# Changing a minibinder against a thermonuclease family protein

The starting design is a helical minibinder of 65 residues, and its target is a thermonuclease family protein from the Rhizobium/Agrobacterium group.

Target sequence: MTAFAVISLIVNSTAAHTTKVKPSQIIRNCETGNRTTCVVHGDTIWLDGHKIRIADIDTPDVRRPKCASELSLGIKATGRLMELINDGPFELQAWSGREKDRYGRNLRVLVRDGRRLGDILVSEGFARTWSGTREPWC

Starting design: QFNLTDEEIFYKEAKFFISRPPGVKNAGKNAKIYLEEFIKKYPNSKYIKELKELYEKKKKEYEKQ

Folding the sequences together gives this model.
Amino acid sequence: MTAFAVISLIVNSTAAHTTKVKPSQIIRNCETGNRTTCVVHGDTIWLDGHKIRIADIDTPDVRRPKCASELSLGIKATGRLMELINDGPFELQAWSGREKDRYGRNLRVLVRDGRRLGDILVSEGFARTWSGTREPWC
Amino acid sequence: QFNLTDEEIFYKEAKFFISRPPGVKNAGKNAKIYLEEFIKKYPNSKYIKELKELYEKKKKEYEKQ
């Protein structure tokens, strides 16, 4: 709904720049009953029916891992992301000029108190800073 | 390639939460939630006995802080 829109892109900027997320209930993995708001992987979540790629990081795969260590680390990354997002309110911020990836996922950065949650995952060894391409975990 | 079932993945996730040390924020609360949700989802799972035993061991640690 940006059709009037060059000037109204500036007016519509609150939705595009920062969205505040206050979980009213614990956000769980997508194996639970709530599939509209849930965690898919350490770098992918659903929020209110919108699939979000956490664009500043990459995490190991849990569905089709290439090796046992990728699976193990991917489980930990997923669990740690769930802890971080449930720890309190956070913000969704736009990623670098692109709204969606080629799969239709919303590209966002998760921020709390001025710090990217993805940076926490990287510092703890559960994620890598996104380099522009997915690198192997094994 | 690995092709784990949804049950096996959820078991590993539940085990992660049940295994968190007591100093982690909400460790005891999350351990209880993920045990209960695993049992609700997979009430006949072969993993329930292991997860319950782990939870009871860790619950004592959470109560001691």

All structures and outcomes here are predictions, with no binding experiment behind them.

The binder's first helix lays Phe16 and Phe17 against a target helix around Gly79, while its opening loop rests near target Pro65 and Leu71. In the next loop, binder Arg20 and Lys25 form salt bridges. The second helix reaches target Arg28 and Glu31.

## K12R

Problem: Binder Lys12, in the first helix, touches target Leu71 and Ile75. Would K12R make predicted binding worse or better?

Solution: Better, and the change is kept. Arg12 touches the same residues, while binder Leu4 gains backbone hydrogen bonds to target Arg63 and contact with Pro65. The benefit may come from this better-seated loop.

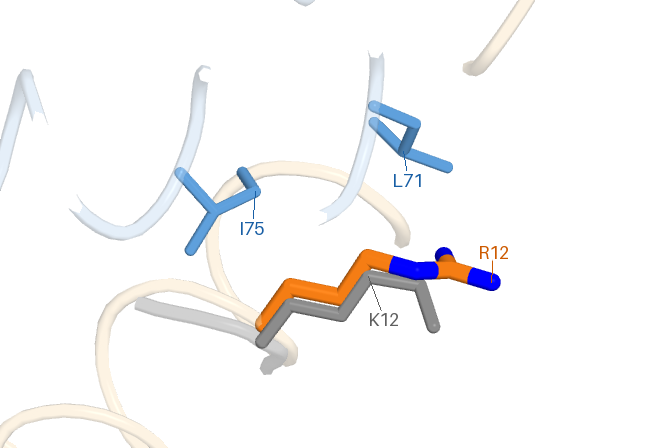
K12R beside target Leu71 and Ile75, with the old side chain gray, the new one orange and target residues blue. These views use one predicted model apiece and draw its polar contacts as dashes; a bond that most other predictions lack is treated as absent in the text.

## K25Y

Problem: Binder Lys25 forms a salt bridge with target Asp87. True or false: the K25Y mutant is predicted to bind less tightly than the best design so far.

Solution: True, far less tightly. Tyr25 still touches target Asp87 but cannot pair with its charge, which probably explains the loss.

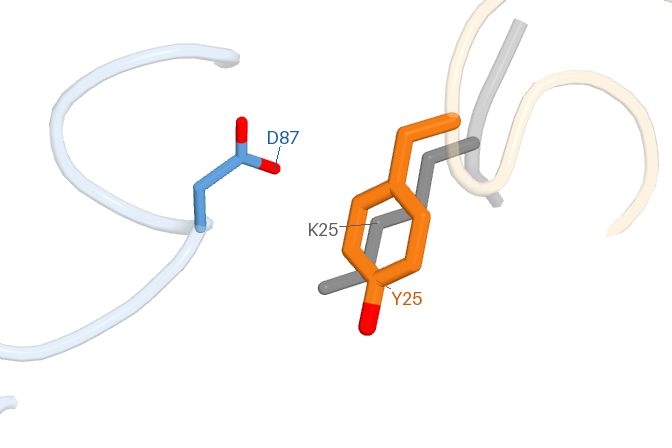
K25Y beside target Asp87.

## R20V

Problem: Binder Arg20 pairs with target Glu83, close to the like charge of target Arg80. True or false: R20V changes predicted binding very little.

Solution: False; it deteriorates sharply, and no reliable pose emerges. The salt bridge, which valine cannot make, seems to outweigh any nearby repulsion.

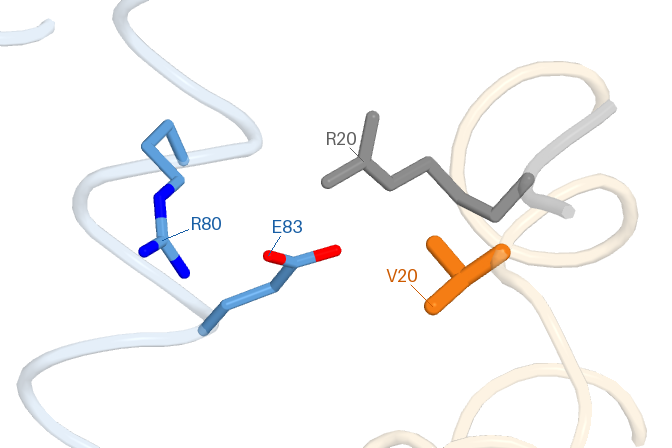
R20V beside target Arg80 and Glu83.

## K29R/Y34R/E37V

Problem: In the binder's second helix, Lys29 grazes target Ile26, Tyr34 grazes target Ile27, Arg28, Asn29 and Met82, and Glu37 pairs with target Arg28. Does K29R/Y34R/E37V improve predicted affinity?

Solution: No, it drops, and the pose shifts. Arg34 hydrogen-bonds to target Asn29 and Val37 touches target Thr32, but Arg29 sits near target Arg28. Trading a salt bridge for repulsion may hurt, though no single change is isolated.

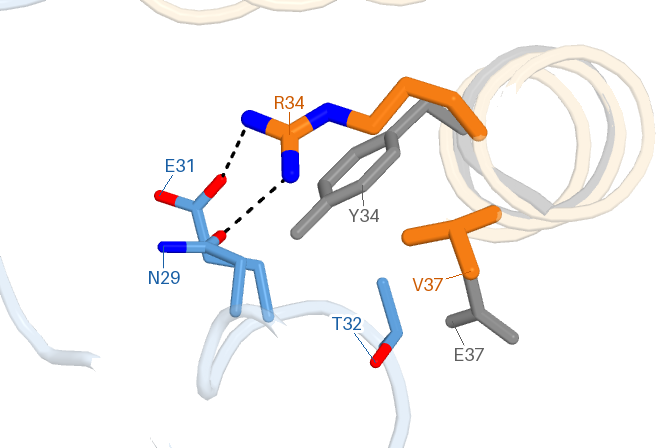
Y34R/E37V beside target Asn29, Glu31 and Thr32, with the old binder laid onto the new pose.

## L4F

Problem: Binder Leu4 rests against target Pro65 and Leu71, its backbone bonded to target Arg63. Would L4F be expected to weaken or strengthen binding?

Solution: Weaken it, greatly. Phe4 touches target Pro65, Ala68 and Leu71, but the backbone hydrogen bonds disappear. The bulky ring probably displaces the loop.

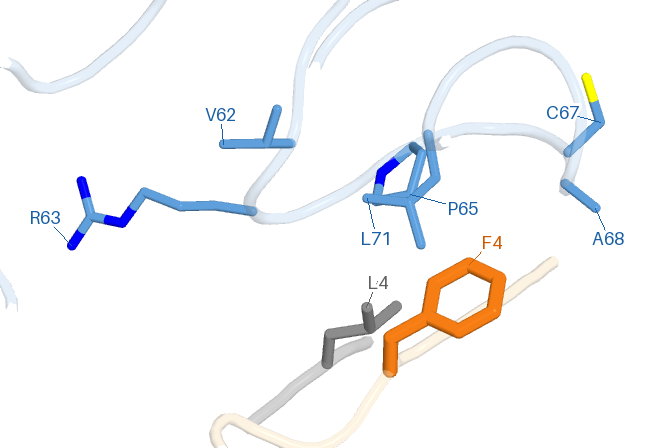
L4F beside target Arg63, Pro65, Ala68 and Leu71.

## F16Q

Problem: Binder Phe16 lies on target Lys76 and Gly79. True or false: the F16Q mutant is predicted to bind less tightly than the best design so far.

Solution: True, by a wide margin. Gln16 touches target Ile75 and hydrogen-bonds to its backbone, apparently a poor substitute for covering the surface that glycine leaves open.

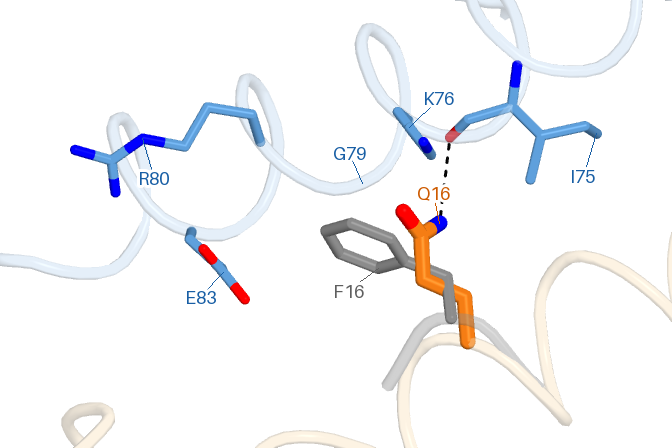
F16Q beside target Ile75, Lys76 and Gly79.

## F16I

Problem: F16I replaces the same ring over target Lys76 and Gly79. True or false: computed binding changes very little.

Solution: False; it deteriorates severely, leaving no dependable pose. Being hydrophobic seems insufficient here, perhaps because branched isoleucine lacks a ring's reach and flat face.

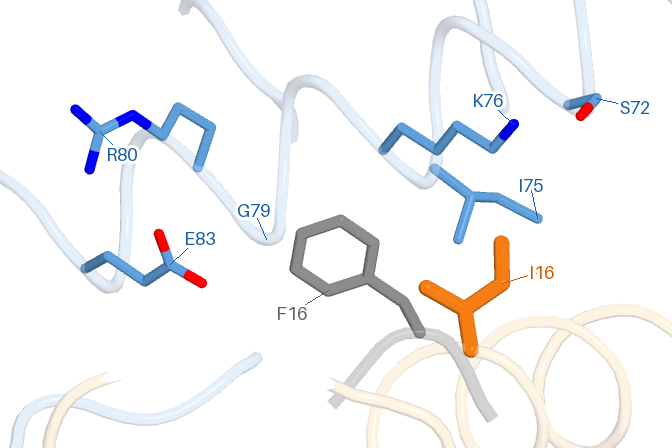
F16I beside target Lys76, Gly79 and Glu83.

## F2L

Problem: Binder Phe2 touches the target from Pro65 through Ala68. Can you tell whether F2L improves predicted affinity?

Solution: It holds steady, so Phe2 stays. Leu2 touches target Pro65 and forms a backbone hydrogen bond with it, possibly offsetting the lost ring contacts.

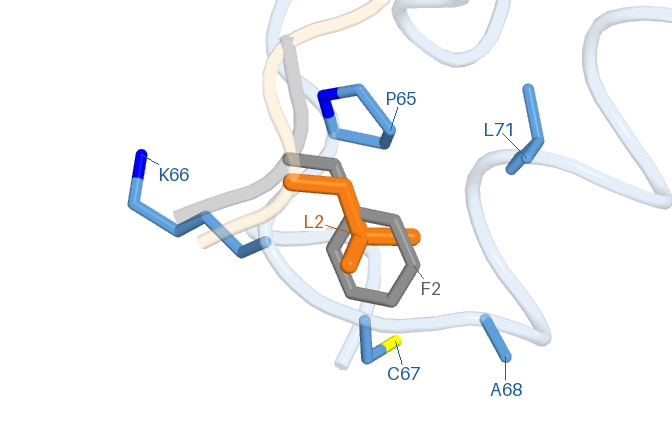
F2L beside target Pro65, Lys66, Cys67 and Ala68.

## F2Y/K25Y/K41R

Problem: Binder Phe2 covers target Pro65 through Ala68, while binder Lys25 and Lys41 pair with target Asp87 and Glu31, respectively. Would F2Y/K25Y/K41R make modelled binding worse or better?

Solution: Far worse, with no trustworthy pose. K25Y is very damaging alone and could account for this, so the other changes cannot be judged.

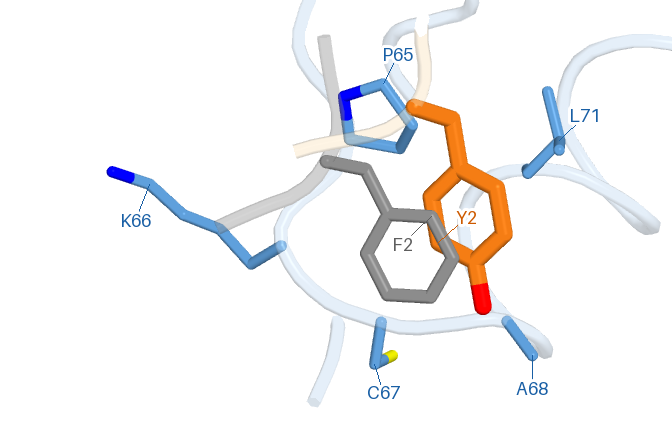
F2Y beside target Pro65, Ala68 and Leu71.

## Y34I

Problem: Binder Tyr34 only brushes target Ile27, Arg28, Asn29 and Met82. True or false: Y34I loosens predicted binding relative to the best design so far.

Solution: True. Ile34 makes no lasting target contact, and binder Leu4 loses its hydrogen bonds to target Arg63. Tyrosine's light contacts may help position the whole binder.

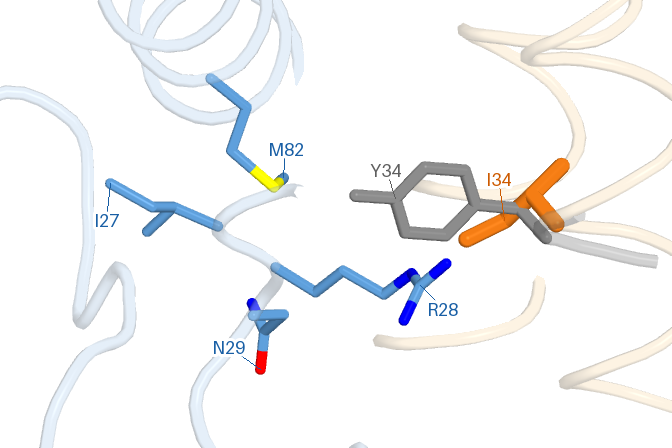
Y34I beside target Ile27, Arg28, Asn29 and Met82.

## I33Y

Problem: Binder Ile33, in the second helix, scarcely reaches target Ile26 and Arg28. True or false: I33Y changes predicted binding very little.

Solution: False; it improves, and I33Y joins K12R. Tyr33 lies against target Arg28 and Thr32 and hydrogen-bonds to the latter, while binder Asn30 bonds to target Arg28. These gains seem to outweigh binder Glu37's lost salt bridge.

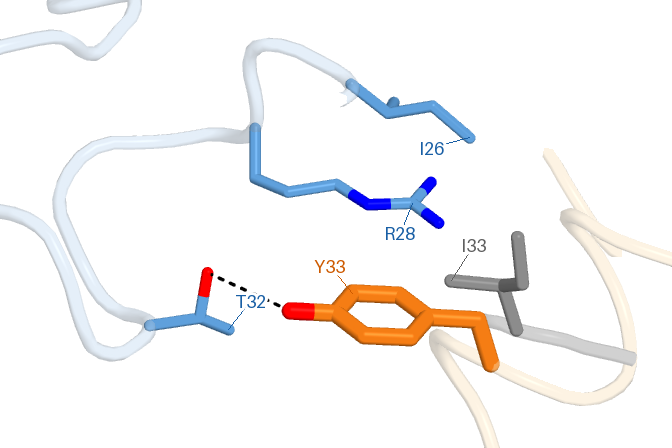
I33Y beside target Ile26, Arg28 and Thr32.

## F16W

Problem: Binder Phe16 now touches target Lys76, Gly79 and Glu83. Does F16W raise the expected affinity?

Solution: No, it is steady, and Phe16 stays. Trp16 covers the same residues, suggesting that either aromatic side chain suits this patch.

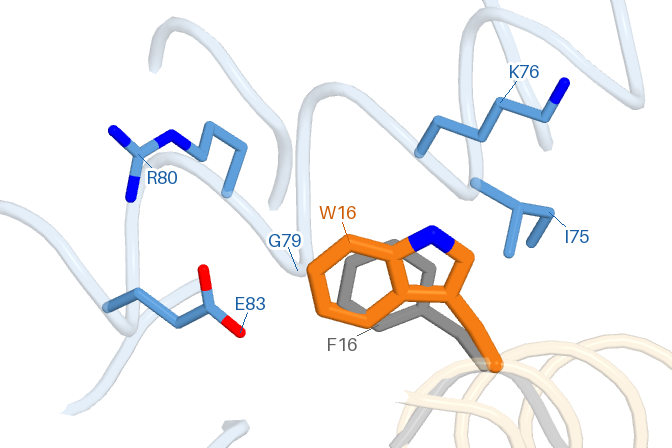
F16W beside target Lys76, Gly79 and Glu83.

## L4W/E13S/Y33L

Problem: Binder Leu4, Glu13 and Tyr33 hydrogen-bond to target Arg63, Asn29 and Thr32, respectively. Would L4W/E13S/Y33L make predicted binding worse or better?

Solution: Far worse. All those bonds vanish: Trp4 touches target Pro65, Ala68 and Leu71, Ser13 hardly meets the target, and Leu33 touches only target Arg28. Trp4 resembles the unfavorable Phe4, but any of the changes may contribute.

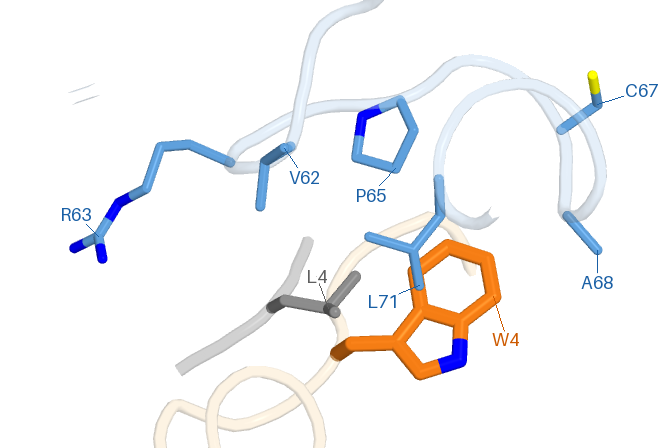
L4W beside target Arg63, Pro65, Ala68 and Leu71.

## F2L/E13L/F16W

Problem: Binder Phe2 touches target Pro65, Cys67 and Ala68, Glu13 bonds to target Asn29, and Phe16 covers target Lys76, Gly79 and Glu83. True or false: F2L/E13L/F16W is predicted to bind less tightly than the best design so far.

Solution: False; predicted binding tightens, and all three changes are kept. Leu2 bonds to the backbone of target Pro65, Leu13 nestles against target Asn29, Thr78 and Met82, and Trp16 adds target Arg80. Since F2L and F16W are each neutral in earlier mutants, hydrophobic packing by Leu13 is a plausible cause, though the changes may cooperate.

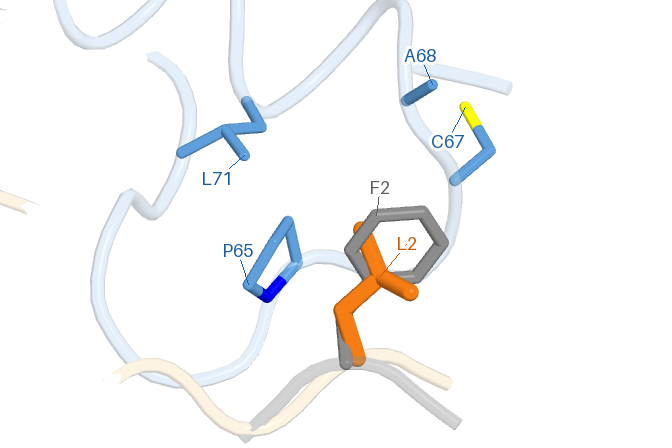
F2L beside target Pro65, Cys67, Ala68 and Leu71.

## L13I/W16R/F17V

Problem: Binder Leu13, Trp16 and Phe17 together cover the target helix around Gly79 and Met82. True or false: L13I/W16R/F17V changes computed binding very little.

Solution: False; it deteriorates greatly, and the binder has no convincing placement. Removing both rings probably strips away central packing, and Arg16 might also repel target Lys76 and Arg80.

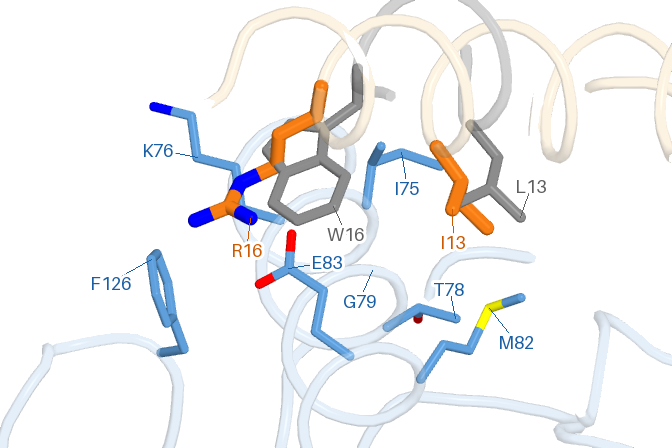
L13I/W16R beside target Lys76, Thr78, Gly79 and Met82.

## L2E/F10Y/F17Y

Problem: Binder Leu2 holds target Pro65, Phe10 touches target Glu31 and Thr32, and Phe17 touches target Gly79 and Met82. Does L2E/F10Y/F17Y improve predicted affinity?

Solution: No, it drops steeply. Glu2 merely grazes target Arg63, Tyr10 moves to target Asn29, and Tyr17 adds a hydrogen bond to the backbone of target Gly79. Losing the loop contact or burying polar groups may be costly, but the effects cannot be separated.

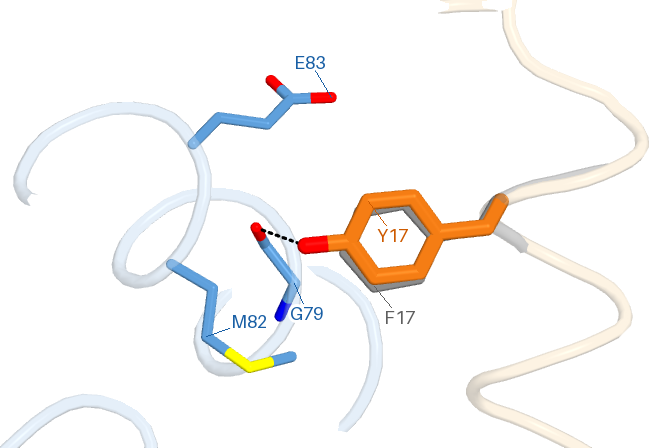
F17Y beside target Gly79, Met82 and Glu83.

## Q1R

Problem: Binder Gln1 touches target Arg64. Would Q1R make modelled binding worse or better?

Solution: Neither, so Gln1 stays. Arg1 only skims target Pro65 and Lys66, suggesting that this terminal side chain contributes little.

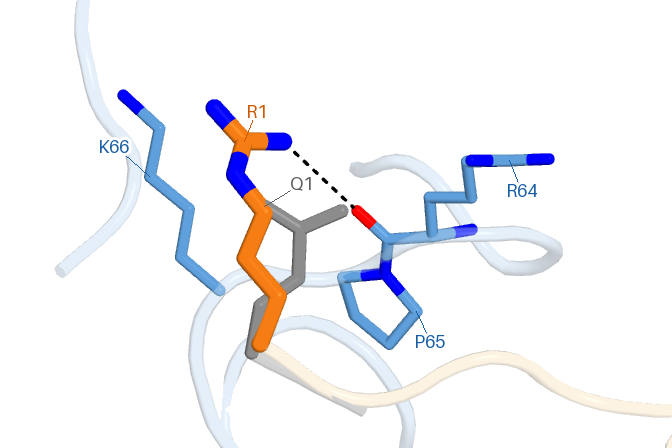
Q1R beside target Arg64, Pro65 and Lys66.

## L13I

Problem: Binder Leu13 touches target Asn29, Thr78 and Met82. True or false: the L13I mutant is predicted to bind less tightly than the best design so far.

Solution: False; the predictions are roughly equal, and Leu13 stays. Ile13 trades target Thr78 for Ile75, apparently packing comparably. This points to the ring replacements as the trouble in L13I/W16R/F17V.

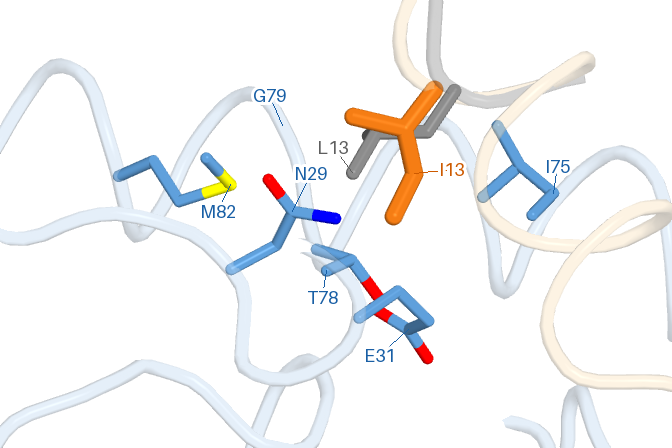
L13I beside target Asn29, Ile75, Thr78 and Met82.

## L4V/R12Q/Y62R

Problem: Binder Leu4 holds target Arg63, Pro65 and Leu71, Arg12 touches target Leu71 and Ile75, and Tyr62, in the binder's third helix, has no stable target contact. True or false: L4V/R12Q/Y62R changes predicted binding very little.

Solution: True, and the changes are not kept. Val4 preserves the backbone bonds to target Arg63, probably because it is compact. Gln12 still touches target Ile75, and Arg62 makes no lasting contact.

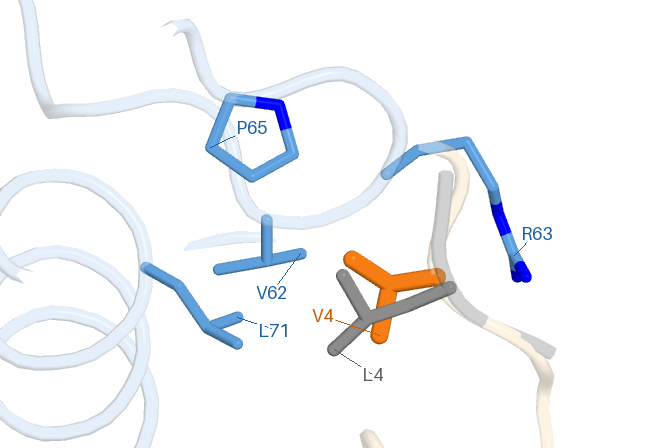
L4V beside target Val62, Arg63, Pro65 and Leu71.

## The resulting design

The best design overall carries F2L/K12R/E13L/F16W/I33Y. It is predicted to bind far better than the start, with a confidently modelled interface.

Final sequence: QLNLTDEEIFYRLAKWFISRPPGVKNAGKNAKYYLEEFIKKYPNSKYIKELKELYEKKKKEYEKQ

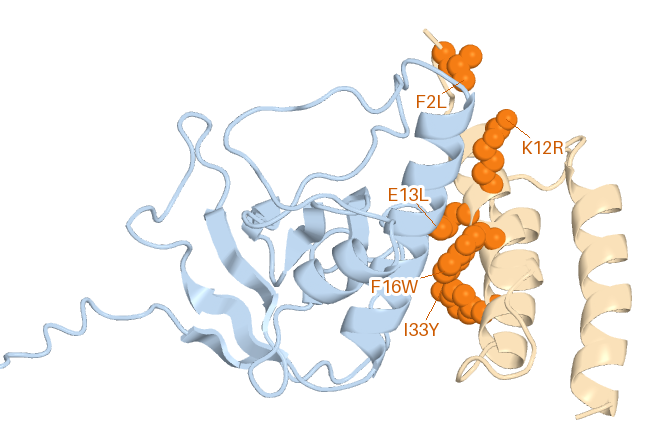
The final complex, with the target pale blue, the binder pale orange and side chains that differ from the start as orange spheres.

## What this target wants

The predictions favor a hydrophobic face on the binder's first helix against target Gly79 and Met82: phenylalanine or tryptophan at binder position 16, and leucine or isoleucine at 13. Phe17 belongs to this face too, although its replacements are only tested alongside other changes.

Around that center, they favor positive side chains at binder positions 20 and 25 to pair with target Glu83 and Asp87, and tyrosines at 33 and 34 near target Arg28. Binder position 4 suits leucine, or probably valine, which lets its backbone bond to target Arg63. Arginine is preferred to lysine at 12, though glutamine is tolerated in combination.

The predictions argue against aromatic bulk at binder position 4, losing the ring at 16 or 34, and removing the charge at 20 or 25. An added hydrogen bond does not reliably repay lost packing or a lost salt bridge.